# Designing an antibody Fv against a STAS domain-containing protein

The target was a STAS domain-containing protein from Geobacteraceae: MTEIVFVNDNHITFQGSCSREEAAELHRALVCRLTELVERKAEQAELDLRQVDRIDACGCQLLALFLEDLRRHGITPAACQLGPELAAQVSLLGFSETFSVLPSL

The starting heavy chain (HC) and light chain (LC), each numbered sequentially: VH: QVQLVQSGAEVKKPGSSVKVSCKASGGLSSNDEVSWVRQAPGQGLEWMGGIDLRFGITNYAQKFQGRVTITADESTSTAYMELSSLRSEDTAVYYCARKDVLDPSVHFWGQGTLVTVSS VL: DIQMTQSPSSLSASVGDRVTITCRASQSVSSALNWYQQKPGKAPKLLIYAASSLQSGVPSRFSGSGSGTDFTLTISSLQPEDFATYYCQQMGYLPLTFGQGTKVEIK

Folding the sequences together gives this model.
């Protein structure tokens, strides 16, 4: 599966694997989605990771920097939705705070 | 506002290797991607591969996989492309292109390096 | 690999003409498309990024449109300095493929 990140309005949906083996493709997709959100002047974005079946530390770092890049452009990551298995993987890798803490109004 | 300066033209024999350098006069940052693009005489542009400096992620077009190596040295602000097992069809102008991943309007090209492969 | 097909492969036009170049991707690349201008002996120059965003310093007679698979570069009033070869490049999927180019000649 080559399509791994979709944006509909300001809702970013991820699917498949977010791991070292897919790092180049995931990075490419994140750069493109950031550009689209910036050019559309988005104020908020929601991340939906419920269809991601595997993540490792490399994937977590790529996503963490993507969230930071959104903030640098004034785009608030309003929600990060993880499936229960992915949330457990993220927790074991030490990245729970990255995906659970979002700015509030 | 960054000038990319590439190494000079080279004449190579078939079977040898070439390493082209690309120096960013304003420096390279962790937000940079450097791509290498070649153009054979009278032909179009062909993307060869690139490197993301934030993560050190390299990627190569399948046509060049196994023959091309792209690297960067942030301390000297220089990216490199090495192409091995040269053939006559590798005769081309080789360009580096630098882009900022946070700002796609930041996009610069080097002046090009002619590599001629002749027997 | 995503194939990028440009049309036409060449054209001749007069100063003042409206020129339209199209680029079609073999699968959707969303808005991830750049347009470049290249003059003989020179490196390519970015004109349009993200399908429709005009690069700083590029004259406003250049515009880009489209998304998905079909993209257009338009020069609203062709000038003598605009004769060049134009390339599209998709930026959405590795490898980052170019179109074959469109040569624009001034009559």
């Amino acid at each position: 599966m080559t399509e791994i990140v979709f944006v509909n309005d300001n809702h970013i949906t991820f699917q498949g694997s977010c791991s070292r083996e897919e790092a180049a493709e995931l990075h490419r997709a994140l750069v493109c989605r950031l550009t689209e959100l910036v050019e559309r002047k988005a104020e908020q974005a929601e991340l939906d990771l419920r269809q991601v079946d595997r993540i490792d530390a490399c994937g977590c770092q790529l996503l963490a920097l993507f969230l930071e890049d959104l903030r640098r452009h004034g785009i608030t990551p309003a929600a990060c939705q993880l499936g229960p298995e992915l949330a457990a993987q993220v927790s074991l890798l030490g990245f729970s705070e990255t995906f659970s803490v979002l700015p509030s109004l | 506002q960054v000038q990319l300066v590439q190494s000079g033209a080279e004449v190579k024999k078939p079977g040898s290797s070439v390493k082209v350098s690309c120096k960013a006069s304003g420096g390279l940052s962790s937000n940079d991607e450097v791509s290498w693009v070649r153009q054979a005489p009278g032909q179009g542009l062909e993307w060869m591969g690139g490197i993301d400096l934030r993560f050190g992620i390299t990627n190569y077009a399948q046509k060049f996989q196994g023959r091309v190596t792209i690297t960067a040295d942030e301390s000297t602000s220089t990216a490199y492309m090495e192409l091995s097992s040269l053939r006559s069809e590798d005769t081309a102008v080789y360009y580096c292109a630098r882009k900022d991943v946070l700002d796609p309007s930041v996009h610069f090209w080097g002046q090009g390096t002619l590599v001629t492969v002749s027997s | 690999d995503i194939q990028m097909t440009q049309s036409p492969s060449s054209l001749s036009a007069s100063v003042g003409d409206r020129v339209t170049i199209t680029c079609r991707a073999s699968q959707s690349v969303s808005s991830a498309l750049n347009w470049y201008q290249q003059k003989p002996g020179k490196a390519p120059k970015l004109l349009i990024y993200a399908a429709s965003s005009l690069q700083s310093g590029v004259p406003s007679r250049f515009s880009g449109s489209g998304s998905g698979t079909d993209f257009t570069l338009t020069i609203s009033s062709l000038q003598p300095e605009d004769f060049a070869t134009y390339y599209c490049q998709q930026m959405g999927y590795l490898p980052l493929t170019f179109g074959q180019g469109t040569k624009v000649e001034i009559k």

All structures and outcomes here were computed rather than measured, so real binding may differ.

## The heavy-chain loops and light-chain CDR3

The first mutant combined HC R54→Q, HC V101→I, LC Y49→R and LC Y93→Q, and its predicted affinity fell far below that of the starting design. No reliable pose emerged. HC R54 had formed a salt bridge with target D69, which neutral glutamine cannot do, though any of the four edits could have contributed.

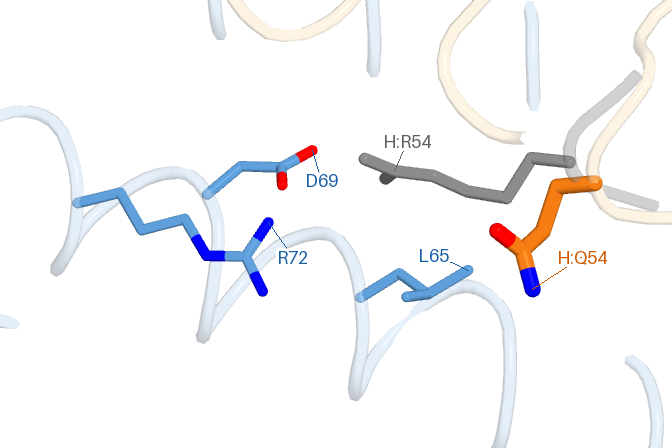
HC R54→Q near target L65, D69 and R72, with the old side chain in gray, the new in orange and target residues in blue. Throughout, dashed lines are the polar contacts of just the one model drawn; the text counts only contacts that most of the models share.

Binding was next evaluated for HC L102→Y, LC A50→P and LC L94→I, which hurt it badly in the prediction. HC L102 had rested against target D69 and H73, and LC L94 against target A24. With the mutant's placement uncertain, the cause remained open.

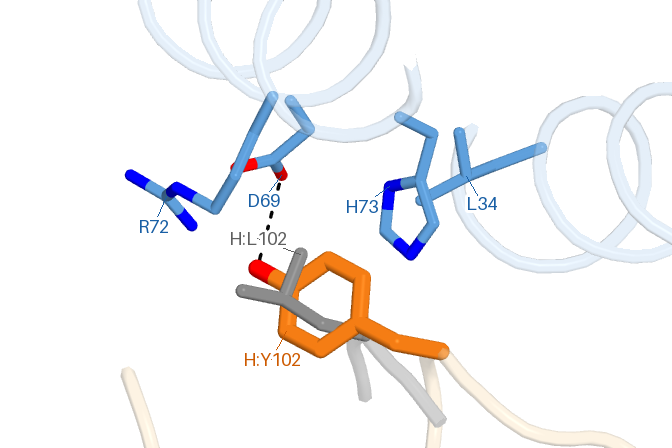
HC L102→Y beside target L34, D69, R72 and H73.

Introducing HC V101→M, LC M91→N and LC L94→H sharply lowered expected affinity. These edits replaced the residues touching target V31, R28 and A24, respectively. LC M91 had hydrogen-bonded through its backbone, so the side-chain swap need not have broken that bond, but there was no dependable structure to check.

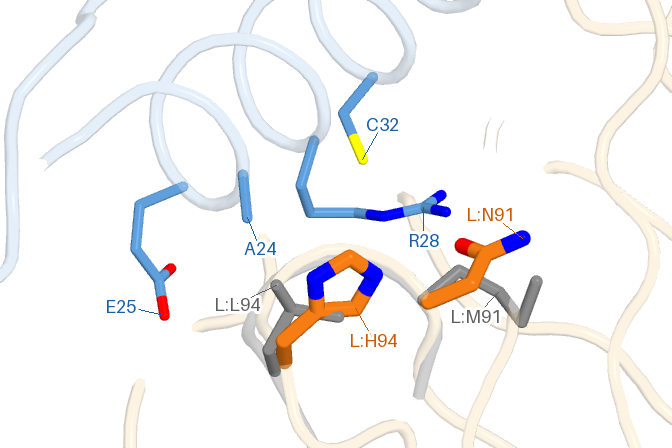
LC L94→H and M91→N, overlaid on the earlier pose, near target A24, E25, R28 and C32.

Next to the working design, still the starting sequence, HC R54→S was predicted to bind far worse. The arginine had lain along target L65 and paired with D69, despite the like charge of target R72 nearby. Serine has neither the reach nor the charge, and the loss of a well-defined pose from this edit alone suggested that those contacts mattered.

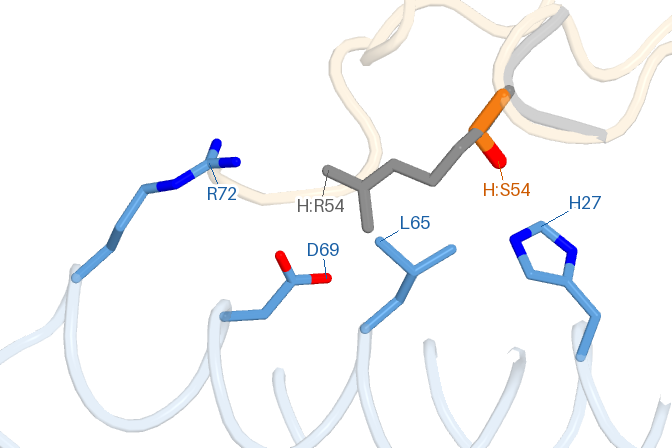
HC R54→S with target H27, L65, D69 and R72.

## The leucine patch and the acidic edge

The computed effect of HC F55→Y, LC S31→H and LC L96→I was strongly negative, with no clear binding pose. HC F55 had sat on target Q61, L62 and L65, a largely greasy patch that may not welcome a hydroxyl. Yet LC L96 had supported target R28 and LC S31 had grazed target E36, so tyrosine could not be singled out.

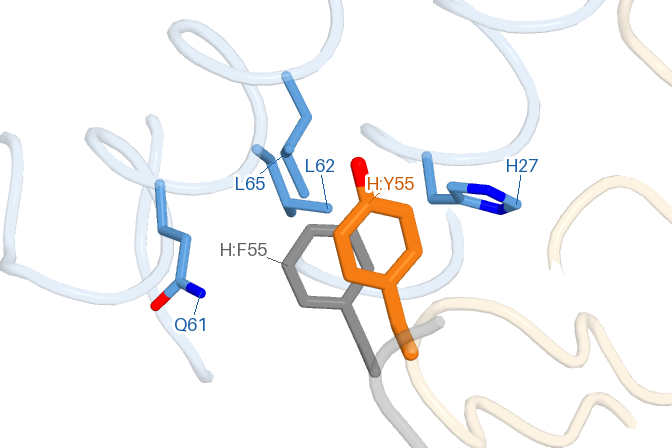
HC F55→Y at target H27, Q61, L62 and L65.

For HC F55→W alone, the expected effect on affinity was highly detrimental. Tryptophan is also aromatic, but its larger ring system may not fit where phenylalanine met target L62 and L65. The complex was too uncertain to confirm this.

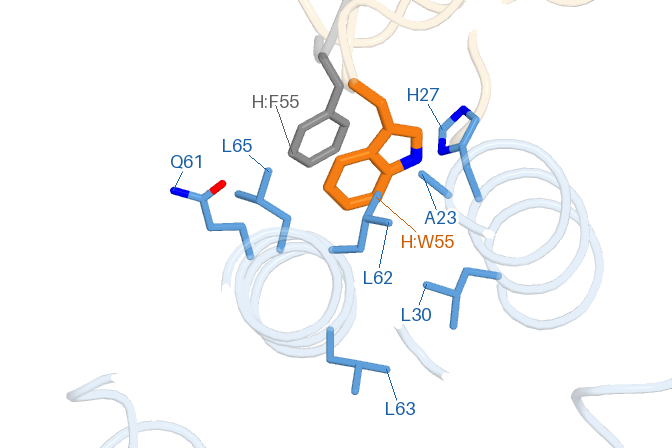
HC F55→W, overlaid on the earlier pose, among target A23, H27, Q61, L62 and L65.

With LC S30→A, predicted affinity dropped steeply and the pose became unreliable. This CDR1 serine had hydrogen-bonded to target E36. Alanine differs only by lacking the hydroxyl, which pointed to that bond as an important attachment.

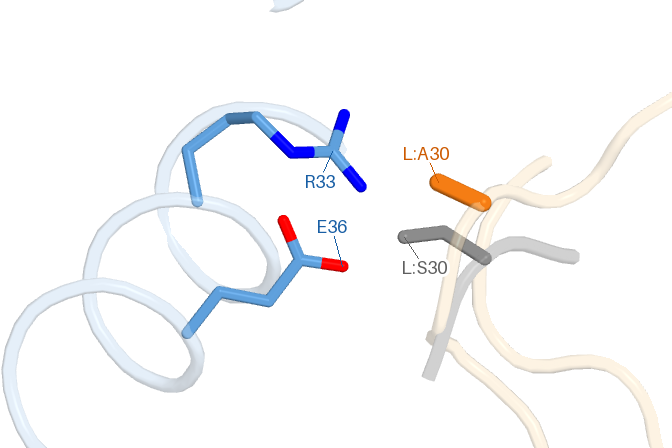
LC S30→A near target R33 and E36.

## CDR2 of the heavy chain and the surroundings of target R28

A mutant with HC N31→G, HC F55→L, HC L102→Y and LC L94→F greatly weakened modelled binding. HC N31 had only brushed target R72, while the other edits altered packing on the leucine patch, H73 and A24 of the target. No credible pose was available to separate their effects.

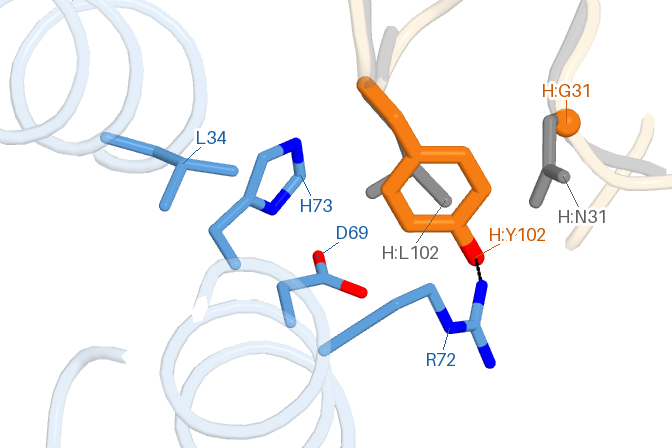
HC L102→Y and N31→G near target L34, D69, R72 and H73.

Introducing HC F55→L, LC Y49→H and LC L94→D raised predicted affinity, and this became the working design. LC D94 traded the leucine's packing on target A24 for a salt bridge with target R28. In the framework, LC H49 hydrogen-bonded to target E39, which the tyrosine had hardly reached. HC L55 kept target L62 and L65 but let go of Q61.

Elsewhere, HC I57 gained contact with target H27, HC N59 with target A24 and LC A50 with target E39, while LC M91 lost its backbone bond to target R28. The new polar pairings offered a plausible explanation for the gain, although no edit was tested alone.

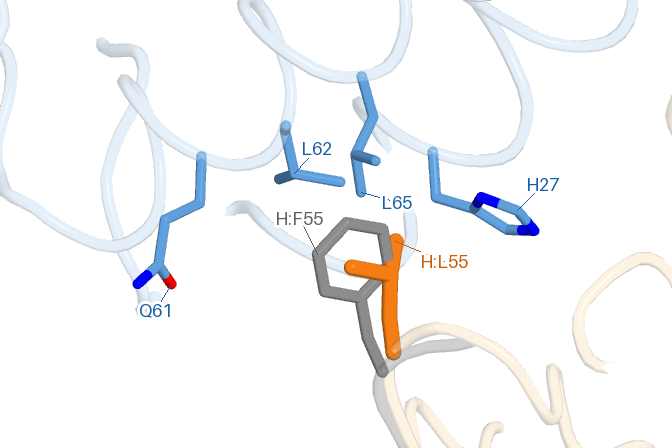
HC F55→L against target H27, Q61, L62 and L65.

Compared with this new working design, the mutant carrying HC L55→D, HC P104→Y, LC A50→E and LC Y93→F was expected to bind much worse, and it had no settled pose. It put one carboxylate at the target's leucine patch and another beside target E39, both chemically unpromising. It also replaced the proline resting on target T35 and removed the LC Y93 hydroxyl, which now bonded to target E3.

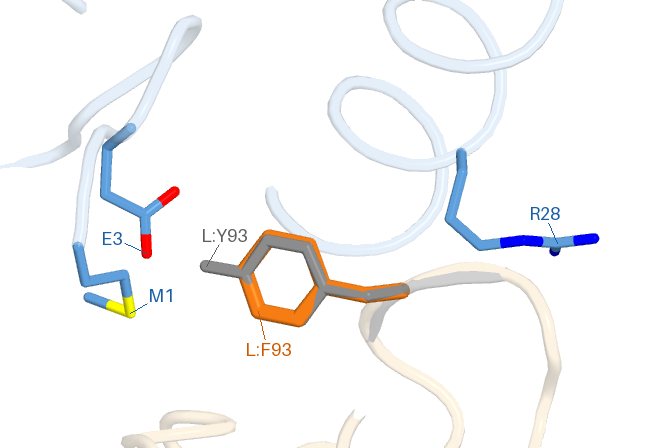
LC Y93→F, overlaid on the earlier pose, near target M1, E3 and R28.

The predicted effect of LC S30→G, H49→Y, G92→Y and D94→A was heavily negative. These edits removed the side chains bonding to target E36, E39 and R28, and added bulk where glycine had skimmed target R28 and C32. Losing those polar links together may explain why no trustworthy pose remained.

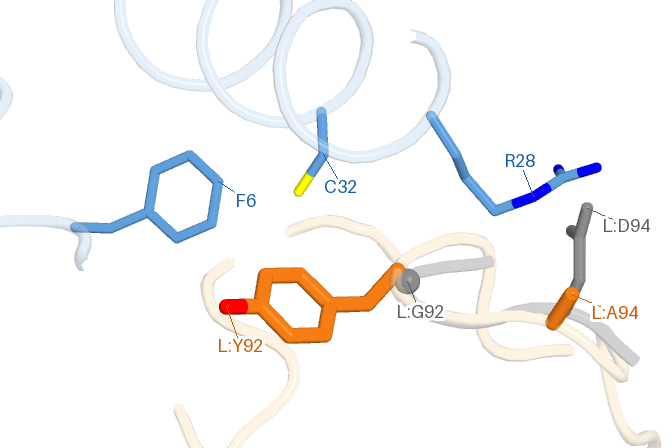
LC G92→Y and D94→A near target F6, R28 and C32.

## The CDR3 loops and the rim of the interface

For HC L102→V, LC S28→R, LC Y93→F and LC L96→S, the expected effect on affinity was detrimental. The shorter HC V102 kept its packing and backbone bond with target H73 but lost D69. LC S96 gave up packing on target R28, LC F93 lost the bond to target E3, and LC position 28 made no lasting contact with either side chain.

Other contacts shifted too. LC S30 lost its bond to target E36, which the LC S31 backbone picked up, and HC L55 swapped target L65 for H27. Thinner packing may have contributed to the decline.

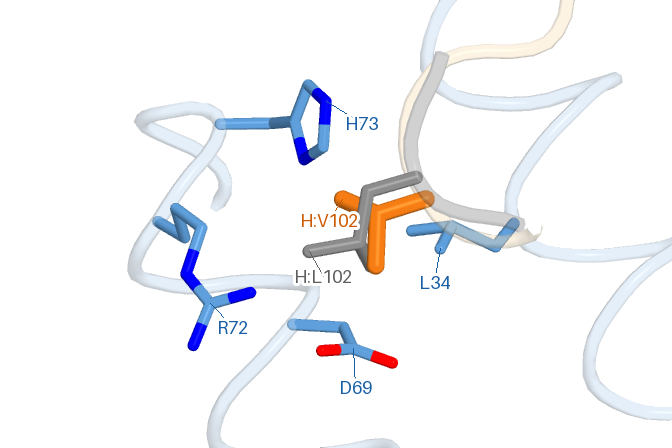
HC L102→V beside target L34, D69, R72 and H73.

With HC R54→P, LC S53→F and LC Y93→F, computed affinity fell far below the working design's, and the binder could not be placed reliably. Proline removed the charge that paired with target D69, consistent with the earlier HC R54→S result. The phenylalanines also removed hydroxyls that had bonded to target E39 and E3.

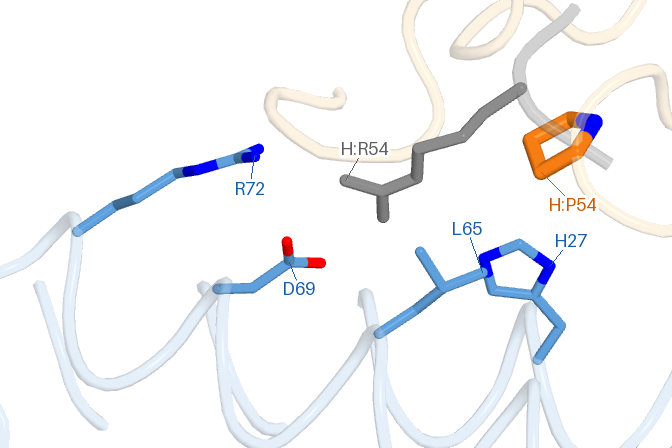
HC R54→P with target H27, L65, D69 and R72.

Binding was then evaluated for HC N59→W, HC V101→F, HC P104→T and LC Y93→H, which severely hurt it in the prediction. Large rings replaced compact residues facing target A24 and V31, and the proline on target T35 was gone. Crowding was possible, but the uncertain pose could not establish it.

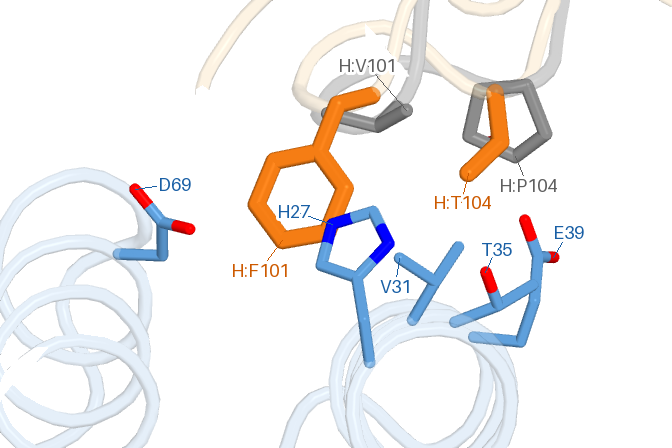
HC V101→F and P104→T near target H27, V31, T35, E39 and D69.

Introducing LC S28→T, S31→G and L96→N lowered expected affinity by a wide margin, leaving no convincing pose. The two serines had made little or no contact, whereas LC L96 had lain against target R28. As with serine at LC 96, a polar replacement may have removed useful support for the arginine, though glycine could also have loosened CDR1.

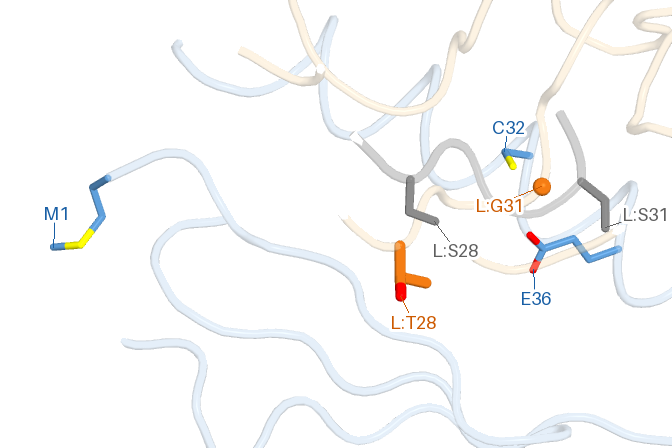
LC S31→G and S28→T near target M1, C32 and E36.

## Around target H27 and V31

Next to the working design, HC I57→L was predicted to bind better, and it was carried forward. Isoleucine had touched target A23, A24 and H27. Leucine kept A23 and H27, and neighboring HC L55 now also reached target H27. Moving the side-chain branch one carbon outward may have let the loop fit more snugly around that histidine.

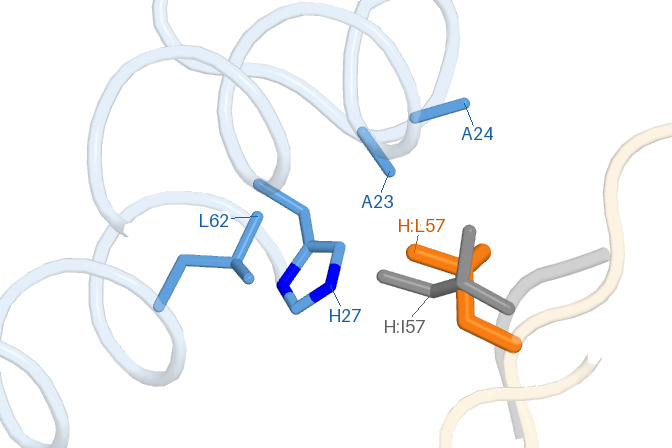
HC I57→L among target A23, A24, H27 and L62.

The modelled effect of HC K99→E, HC L102→Y and LC Y93→K was negative. HC E99 removed a positive charge close to target R28 but found no steady partner. HC Y102 kept the leucine's contacts, adding a hydrogen bond to target D69 and packing on R72, while LC K93 only skimmed target E25 and R28. These apparently favorable changes did not explain the decline.

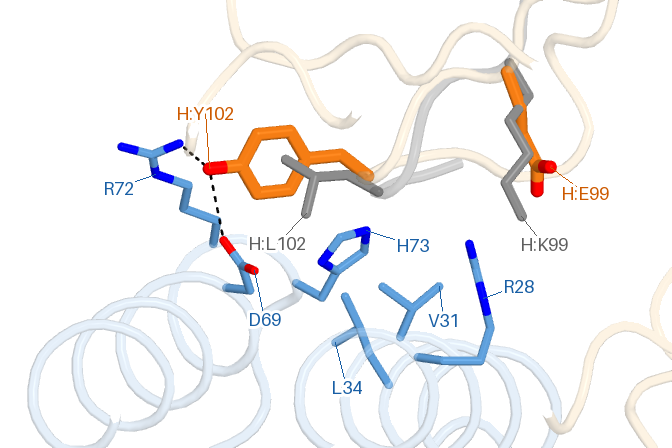
HC L102→Y and K99→E near target R28, V31, D69, R72 and H73.

For HC L55→F, HC N59→V, HC V101→I and LC Y93→F, the expected effect on affinity was beneficial, and all four edits were kept. HC I101 packed on target V31, which valine had only grazed in the working design, so its extra carbon may have filled a gap. The restored HC F55 held target L62 and L65 without the leucine's H27 contact, and HC V59 loosened its touch on target A24.

LC F93 brushed target R28 just as the tyrosine had, the bond to target E3 having already gone. No single edit could take the credit. HC V101→I and LC Y93→F had both appeared in weaker mutants, a reminder that a combination's result says little about each member.

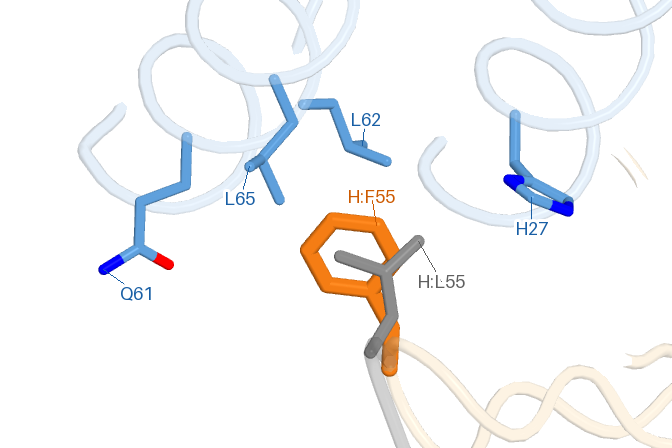
HC L55→F against target H27, Q61, L62 and L65.

## What the target wants from a binder

That last mutant was the best overall, with a confidently modelled interface and predicted binding far better than the start. It carried HC I57→L, N59→V and V101→I, plus LC Y49→H, Y93→F and L94→D.

Its sequence: VH: QVQLVQSGAEVKKPGSSVKVSCKASGGLSSNDEVSWVRQAPGQGLEWMGGIDLRFGLTVYAQKFQGRVTITADESTSTAYMELSSLRSEDTAVYYCARKDILDPSVHFWGQGTLVTVSS VL: DIQMTQSPSSLSASVGDRVTITCRASQSVSSALNWYQQKPGKAPKLLIHAASSLQSGVPSRFSGSGSGTDFTLTISSLQPEDFATYYCQQMGFDPLTFGQGTKVEIK

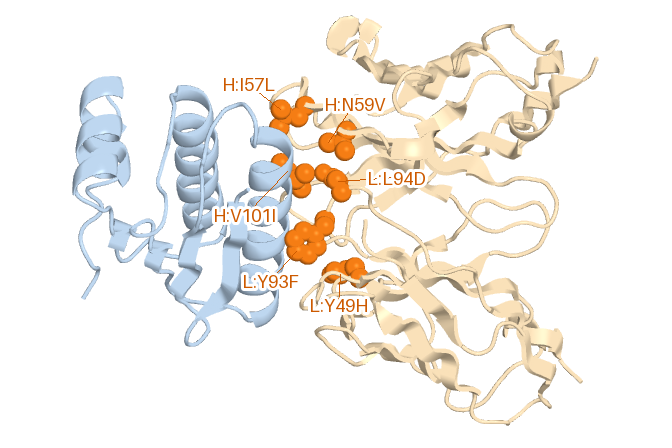
The final complex, with the target in pale blue, the binder in pale orange and side chains that differ from the start as orange spheres.

The predictions favored polar partners matched to the target's helical face. Target R28 paired with acidic HC E33 and LC D94, with LC L96 packed alongside, while target H27 hydrogen-bonded to HC E33 and D52. Target D69 called for the long, positive HC R54. The acidic edge suited hydrogen-bond donors: LC S30 for target E36, and LC H49 and S53 for target E39.

Between these, the predictions favored moderately sized hydrophobic side chains: phenylalanine or leucine at HC 55 for target L62 and L65, leucine at HC 57 for target A23 and H27, and isoleucine at HC 101 for target V31. HC L102 on target H73 and HC P104 on target T35 completed the packing.

The clearest things to avoid, each predicted from a single edit, were serine at HC 54, tryptophan at HC 55 and alanine at LC 30. Polar residues at LC 96, tyrosine at HC 102 and larger side chains than isoleucine at HC 101 also appeared only in designs predicted to bind worse, though always alongside other edits.